The target is dihydrofolate reductase from Pediococcus, the enzyme that reduces dihydrofolate to tetrahydrofolate. The site is a pocket formed by strands, helices and loops, together with its rim.

Target sequence: MITMIWAEDDRHGIGRQQSIPWHIPDDMAFFRQTTLDHSVIMGRKTFESIGRPLPRRTNLVLTHHPEHLPSEVRGFSSYEELLASLTKTEKHFVIGGSAVYHKLMPVADELLITKVTGDFQCDVFAPVVDKQKFTLQEERPGKSVPGVPDHVFQQWIRRN

The binder is a nanobody, and the first lead is this starting sequence: EVQLVESGGGVVQPGGSLRLSCAASGFTISDYNLYWYRQAAGIERELIASISYGGKTNYVDSVKGRFTISRDNSENTMYLQMNSLRAEDTGLYYCATKEYYYSFPRDVWGQGTLVTVSS

Here is the predicted structure of the unmutated complex.
């Protein structure tokens, strides 16, 4: 099962100047709890930005040079090689960046999208969800906290 | 939510000892890299000690041999044992970690605990 997970603002922005321009502890906890003890899929630039393997997750990294990765990280030189390694019974979370989200959208079964209210002047964007290919299955409000941007958690499921 | 709270700061004479604590909530400390920083007046925070999720420790030269970072997984608490304290160790001490948030890590800081070394 391939799930894409991200948080985006009103303009589908996911980042600004190699950072996330909002601070939402509720969504940070959601991301950690959702991905913990599962596989995470990322591009080389995302891995370098994180700077270390994510703890308690199987780290799968798309890179032309998998031999340069730490031994606990699984590197793949192509999307086809990575996809062939995935088991159908396990959860695999695509955590970015933008290029990996776009490339893997055709094979994603599920989208977990946190919608953050506001325009945060992002320079990196998520794919726009094609409503003919995905159905909004569930939406729940995030925790309302003074000084924290309003947000909702969405689950989208691929149409058959 | 990931939170860190420092305690154990105080006033101590040169040559003395203090033990700082960093209580963690909202995560299991054994899964994270943990850090101690200090900030003297008018200076940027400096990293002084770290313990990796795998237990490897690192120290800056100015504290090596005098300070010991450790953790107690059953109490979900990190410690900094500070021995042979000097006046230049005076400052605000912070524990920190990185929370991983999609493609971008974010620093998580405690509020700090003050250590004053003076006669």
């Amino acid at each position: 099962m391939i799930t894409m997970i991200w948080a985006e603002d009103d303009r589908h922005g996911i980042g600004r100047q190699q950072s996330i321009p909002w601070h939402i502890p509720d969504d940070m906890a959601f991301f950690r709890q959702t991905t913990l003890d599962h596989s995470v899929i990322m591009g080389r630039k995302t891995f370098e930005s994180i700077g270390r393997p994510l703890p308690r997750r199987t780290n799968l990294v798309l890179t032309h040079h998998p031999e340069h990765l730490p031994s606990e990280v699984r590197g793949f030189s192509s999307y086809e090689e990575l996809l062939a390694s995935l088991t159908k019974t396990e959860k695999h979370f695509v955590i970015g960046g933008s290029a990996v989200y776009h490339k893997l959208m055709p094979v994603a079964d599920e989208l977990l999208i946190t919608k953050v209210t506001g325009d945060f002047q992002c320079d990196v964007f998520a794919p726009v969800v094609d409503k003919q290919k995905f159905t909004l299955q569930e939406e729940r409000p995030g925790k309302s906290v003074p000084g924290v941007p309003d947000h909702v958690f969405q689950q989208w499921i691929r149409r058959n | 939510e990931v939170q860190l709270v420092e305690s154990g700061g105080g006033v101590v004479q040169p040559g003395g000892s203090l033990r700082l604590s960093c209580a963690a909530s909202g995560f299991t400390i054994s899964d994270y890299n943990l850090y101690w920083y200090r900030q003297a007046a008018g200076i940027e925070r400096e990293l002084i000690a770290s313990i990796s999720y795998g237990g490897k420790t690192n120290y800056v030269d100015s504290v090596k041999g005098r300070f010991t970072i450790s953790r107690d997984n059953s109490e979900n608490t990190m410690y900094l044992q500070m021995n042979s304290l000097r006046a230049e160790d005076t400052g605000l001490y912070y524990c920190a970690t990185k929370e991983y948030y999609y493609s971008f890590p974010r620093d998580v800081w405690g509020q700090g605990t003050l250590v004053t070394v003076s006669s």

Residues are numbered sequentially along each chain, not by an antibody scheme. Nothing here is measured in a lab: structures are predicted, and each effect is judged by scoring the modelled interface.

## Design 1

What does N33→W + S103→M, in CDR1 and CDR3, do to the binder?

Result: The design ranks about the same, so the lead is unchanged. Binder W33 rests against target R52, which the asparagine only grazes. Binder M103 keeps the contact with target T46, adds I14 and G97, and exchanges a hydrogen bond to the I95 backbone for a backbone bond to S49. Gains and losses may cancel.

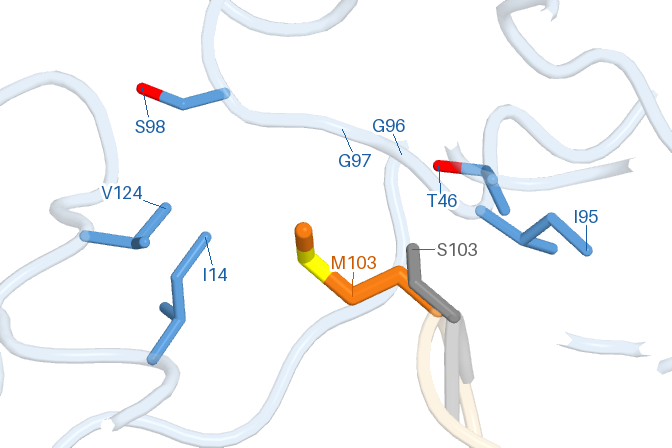
S103→M near target I14, T46, I95 and G97, with the old side chain gray, the new one orange and target residues blue. In every panel, a dashed line is a polar contact in that particular model; the text follows the consensus of the predictions, so the two can differ.

## Design 2

How does G26→D + E99→V, in CDR1 and CDR3, compare with the current lead?

Result: The predicted effect is roughly neutral, and neither substitution is kept. Binder D26 lies against target P25, whereas the glycine just brushes R32. Binder V99 touches target M28 as the glutamate does. Elsewhere, binder D31 gains a salt bridge to target R32, while binder S103 loses its hydrogen bond to the target backbone.

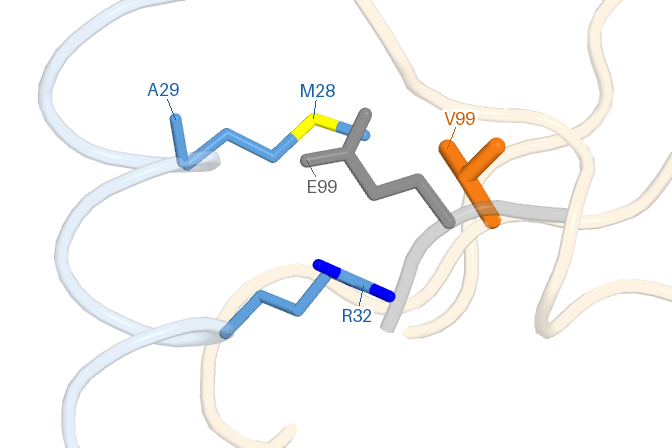
E99→V beside target M28, A29 and R32.

## Design 3

What follows from Y100→D + Y101→H, at neighbouring CDR3 positions?

Result: The modelled interaction gets weaker, and the lead stays. In the lead, binder Y100 covers target I50, L54 and P55, while binder Y101 contacts target I20, D27 and M28 and hydrogen-bonds to W22 and D27. The variant cannot be placed reliably. Aspartate may suit the nonpolar patch poorly, or histidine may fall short of the hydrogen-bond partners.

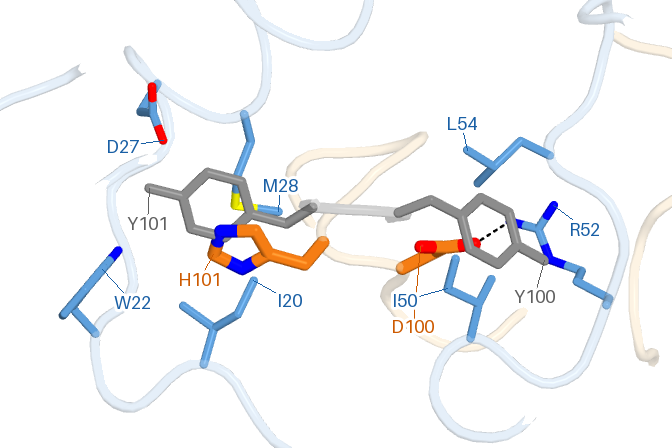
Y100→D + Y101→H with target I20, W22, D27, M28, I50 and L54.

## Design 4

What happens with Y101→K alone in CDR3?

Result: Predicted affinity decreases, so the tyrosine stays. Lysine might seem a natural partner for target D27, but no dependable pose shows such a pairing. A flexible, charged chain probably cannot replace a ring that both fits against target I20 and M28 and positions a hydroxyl.

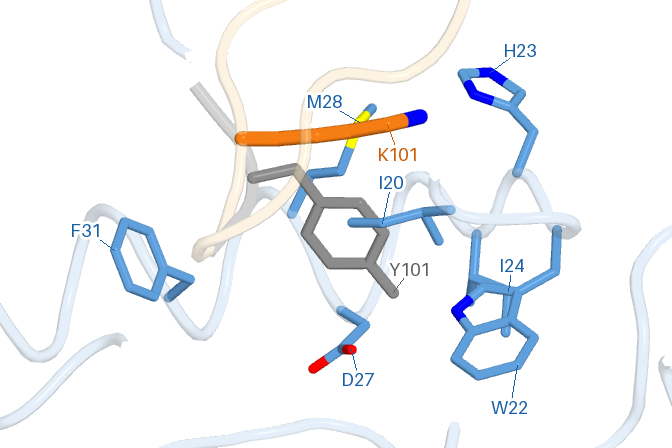
Y101→K among target I20, W22, D27 and M28.

## Design 5

Where does the CDR3 pair E99→Q + F104→H rank?

Result: It ranks worse and is dropped. In the current lead, binder E99 touches target M28, and binder F104 lies along target loop residues G15, Q18, S19 and I20. The more polar histidine may fit that loop less well, but the variant's placement is uncertain and neither substitution is isolated.

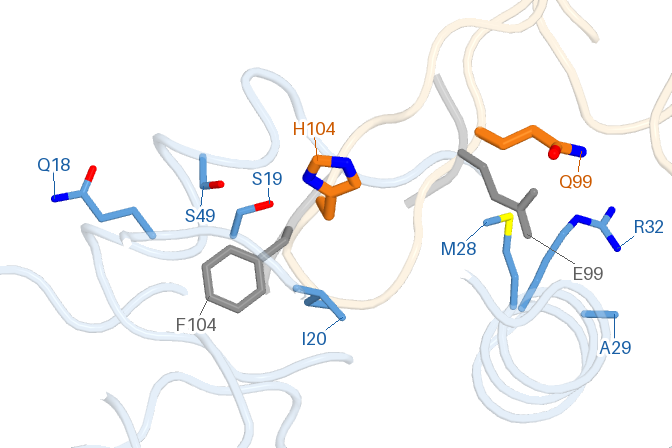
E99→Q + F104→H with target Q18, S19, I20 and M28.

## Design 6

What is the effect of D31→N + Y101→K, in CDR1 and CDR3?

Result: The predicted effect is negative, and the lead holds. Binder D31 sits against target P55 in the lead, but the variant yields no trustworthy contacts. Since Y101→K is unfavorable alone, the lysine could account for the decline, and the asparagine does not rescue it.

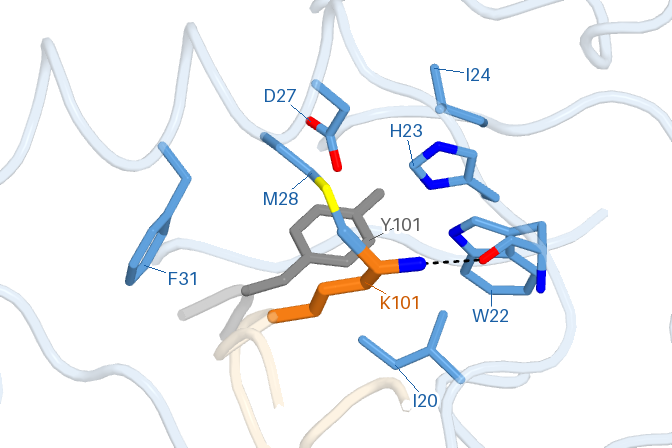
Y101→K near target W22, D27, M28 and F31.

## Design 7

How does E99→T + Y101→W fare in CDR3?

Result: It is inferior by the score and is set aside. Tryptophan keeps binder position 101 aromatic, but is bulkier and lacks tyrosine's hydroxyl for bonding to target W22 and D27. That explanation is tentative, since the pose is unresolved and position 99 also changes.

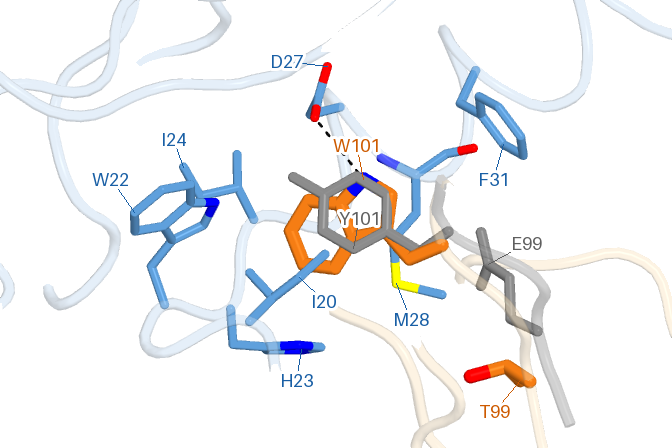
E99→T + Y101→W with target I20, W22, D27 and M28.

## Design 8

What does E99→V in CDR3 do by itself?

Result: The ranking hardly moves, and the glutamate is retained. Whether valine keeps the contact with target M28 is unclear, as this variant has no reliable pose. The tolerance hints that the substitutions at binder positions 104 and 101 cause the declines in designs 5 and 7, though those place other residues at 99.

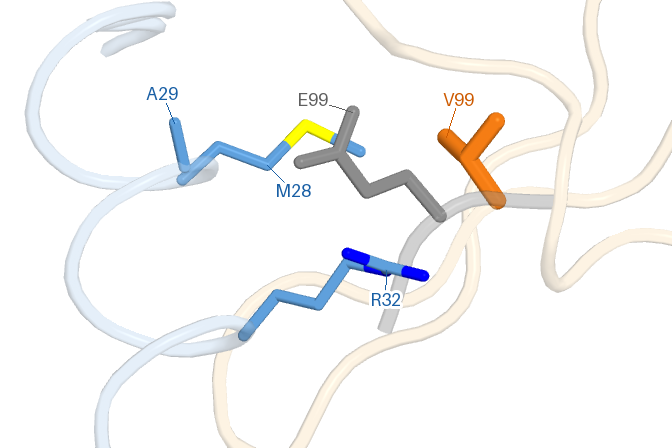
E99→V next to target M28, A29 and R32.

## Design 9

What comes of Y100→A + Y102→I, both in CDR3?

Result: The modelled interaction gets much stronger, and this becomes the current lead. Binder A100 still touches target I50 and L54 but gives up P55. Binder I102 contacts target W6, A7 and F31 without the tyrosine's hydrogen bond to D27. Binder Y101 and S103 lose their bonds to target W22 and I95, respectively.

Meanwhile, binder Y32 gains packing and a hydrogen bond with target R52, and binder N33 bonds to the target G51 backbone. Removing bulk may let CDR1 settle against the rim, although this pair cannot show which substitution is responsible.

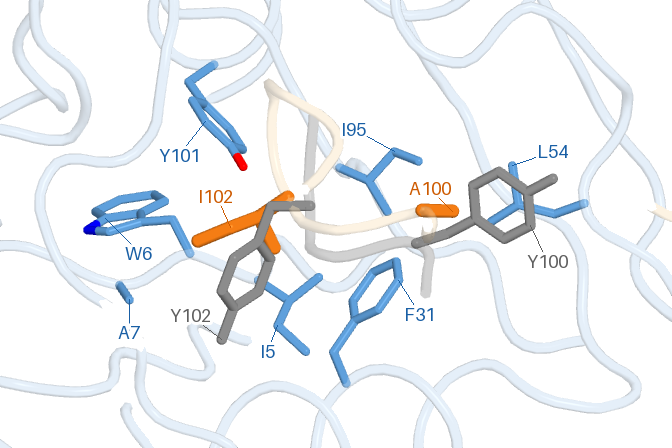
Y100→A + Y102→I with target I5, W6, A7, F31 and L54.

## Design 10

How does the binder respond to Y53→W + G54→R in CDR2?

Result: Predicted affinity increases, and both substitutions join the lead. Binder W53 keeps the tyrosine's contacts with target R52 and P53 and reaches P70, but loses the hydrogen bond to E72. Binder R54 forms a salt bridge with target E72, where glycine has no consistent contact. Target R52 also gains a backbone hydrogen bond with binder K98 and a salt bridge with binder E99, while losing its hydrogen bond to binder Y32. The broader ring and the charge pair may both contribute.

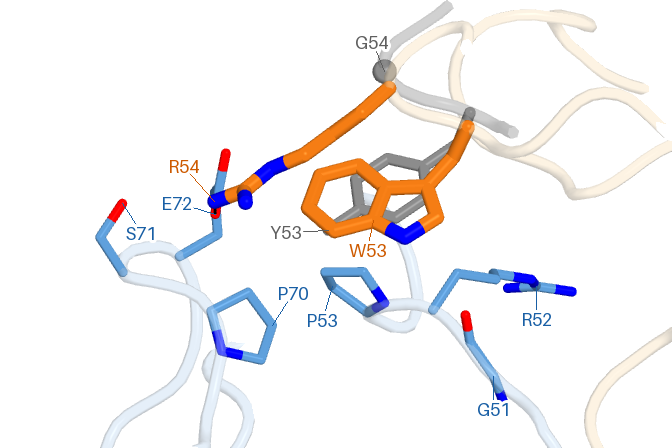
Y53→W + G54→R beside target R52, P53, P70 and E72.

## Design 11

What does Y101→M in CDR3 do to the current lead?

Result: The design ranks far worse and is not adopted. In the lead, binder Y101 fits against target I20, D27, M28 and F31 and hydrogen-bonds to D27. Methionine's position cannot be trusted, but the outcome suggests that hydrophobicity alone is insufficient here.

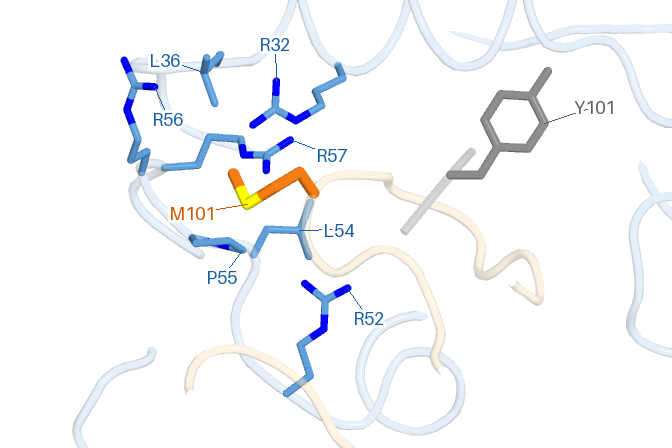
Y101→M, overlaid on the earlier design's pose, with target R32, R52, L54 and P55.

## Design 12

Where does K98→N + Y101→N, in CDR3, stand?

Result: It is greatly inferior by the score, leaving the lead in place. The lead's K98 bonds to target R52 through the backbone, which asparagine could in principle also do. Losing the ring of binder Y101 and its reach to target D27 seems the likelier cause, though there is no credible pose to check.

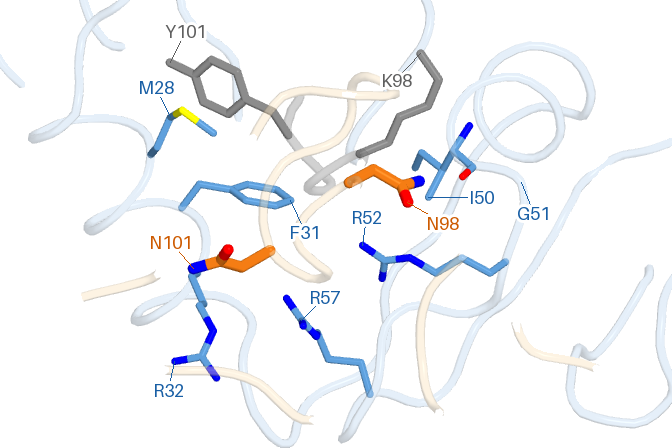
K98→N + Y101→N, superimposed on the earlier design's pose, with target M28, F31, I50 and R52.

## Design 13

What happens when CDR3 carries Y101→A + F104→V?

Result: Predicted affinity decreases sharply, and neither substitution is kept. The lead's two rings both touch target I20, with binder Y101 extending to target D27 and binder F104 along the adjoining target loop. Smaller side chains probably leave these surfaces uncovered, but the variant's geometry is uncertain and each substitution's share is unknown.

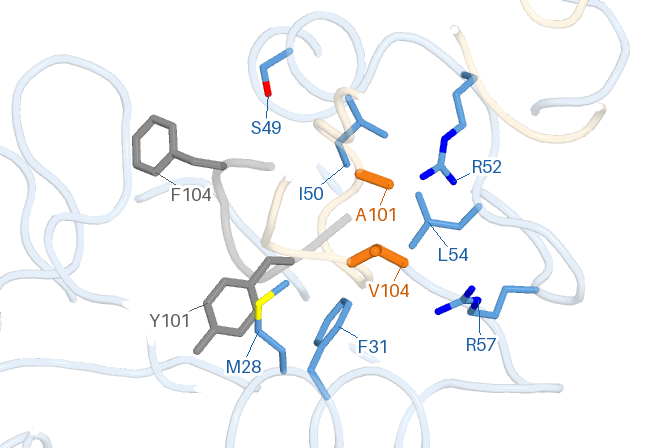
Y101→A + F104→V, laid over the earlier design's pose, with target M28, F31, S49 and I50.

## Design 14

What is the effect of I102→Y, which returns this CDR3 position to its starting residue?

Result: The predicted effect is strongly positive, making this the current lead. Binder Y102 keeps isoleucine's contacts with target I5, W6, A7 and F31, adds I20 and D27, and hydrogen-bonds to D27. Binder Y101 regains its bond to target W22 while leaving F31. Tyrosine appears to suit a largely nonpolar pocket containing an acidic group. By inference, the gain in design 9 comes from Y100→A, although that substitution is never tested alone.

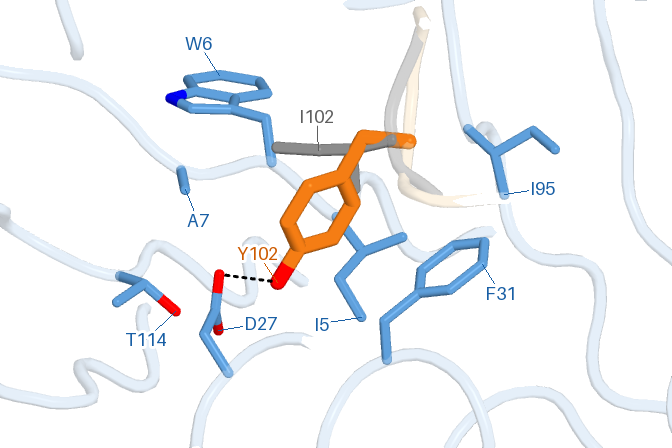
I102→Y among target I5, W6, A7, D27 and F31.

## Design 15

How does R54→L + Y102→R, in CDR2 and CDR3, compare?

Result: The modelled interaction gets far weaker, and the lead stands. Binder L54 only skims target E72, so that salt bridge is lost. Binder R102 forms a salt bridge with target D27 and a hydrogen bond to T114, but no longer touches I5. Binder Y101 also loses its bond to target W22. The missing rim charge pair, the cost of burying arginine, or both may outweigh the new polar contacts.

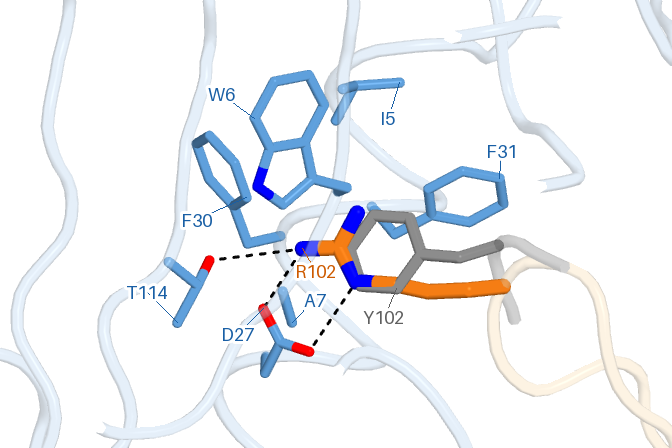
Y102→R with target W6, A7, D27, F31 and T114.

## What the target wants

The best overall is design 14, which carries Y53→W + G54→R + Y100→A, ranks far better than the start and has a confidently predicted interface.

Final sequence: EVQLVESGGGVVQPGGSLRLSCAASGFTISDYNLYWYRQAAGIERELIASISWRGKTNYVDSVKGRFTISRDNSENTMYLQMNSLRAEDTGLYYCATKEAYYSFPRDVWGQGTLVTVSS

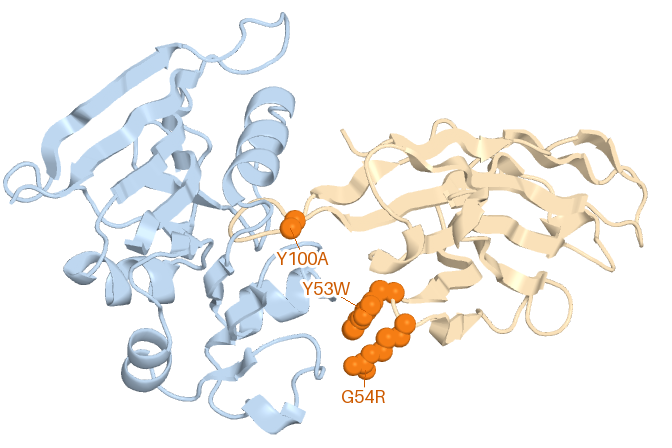
The whole final complex, with the target pale blue, the binder pale orange and side chains that differ from the start as orange spheres.

The predictions favor an interface carried by CDR3, with tyrosines at binder positions 101 and 102 that pack in the pocket and both hydrogen-bond to target D27. Around them, the best model has F104 along the target's G15 to I20 loop, P105 against target S49 and I50, and a small nonpolar residue at 100 facing target I50 and L54.

At the rim, the predictions favor a broad aromatic at binder position 53 together with a positive charge at 54, facing target P70 and E72. Binder Y32, N33, K98 and E99 surround target R52, so the early tolerance at position 99 may not carry over.

Avoid replacing binder Y101, since every design that does so ranks worse, and avoid isoleucine in place of Y102. Aspartate at 100, arginine at 102, leucine at 54 and replacements of F104 also look unfavorable in the predictions, though each appears only alongside another substitution.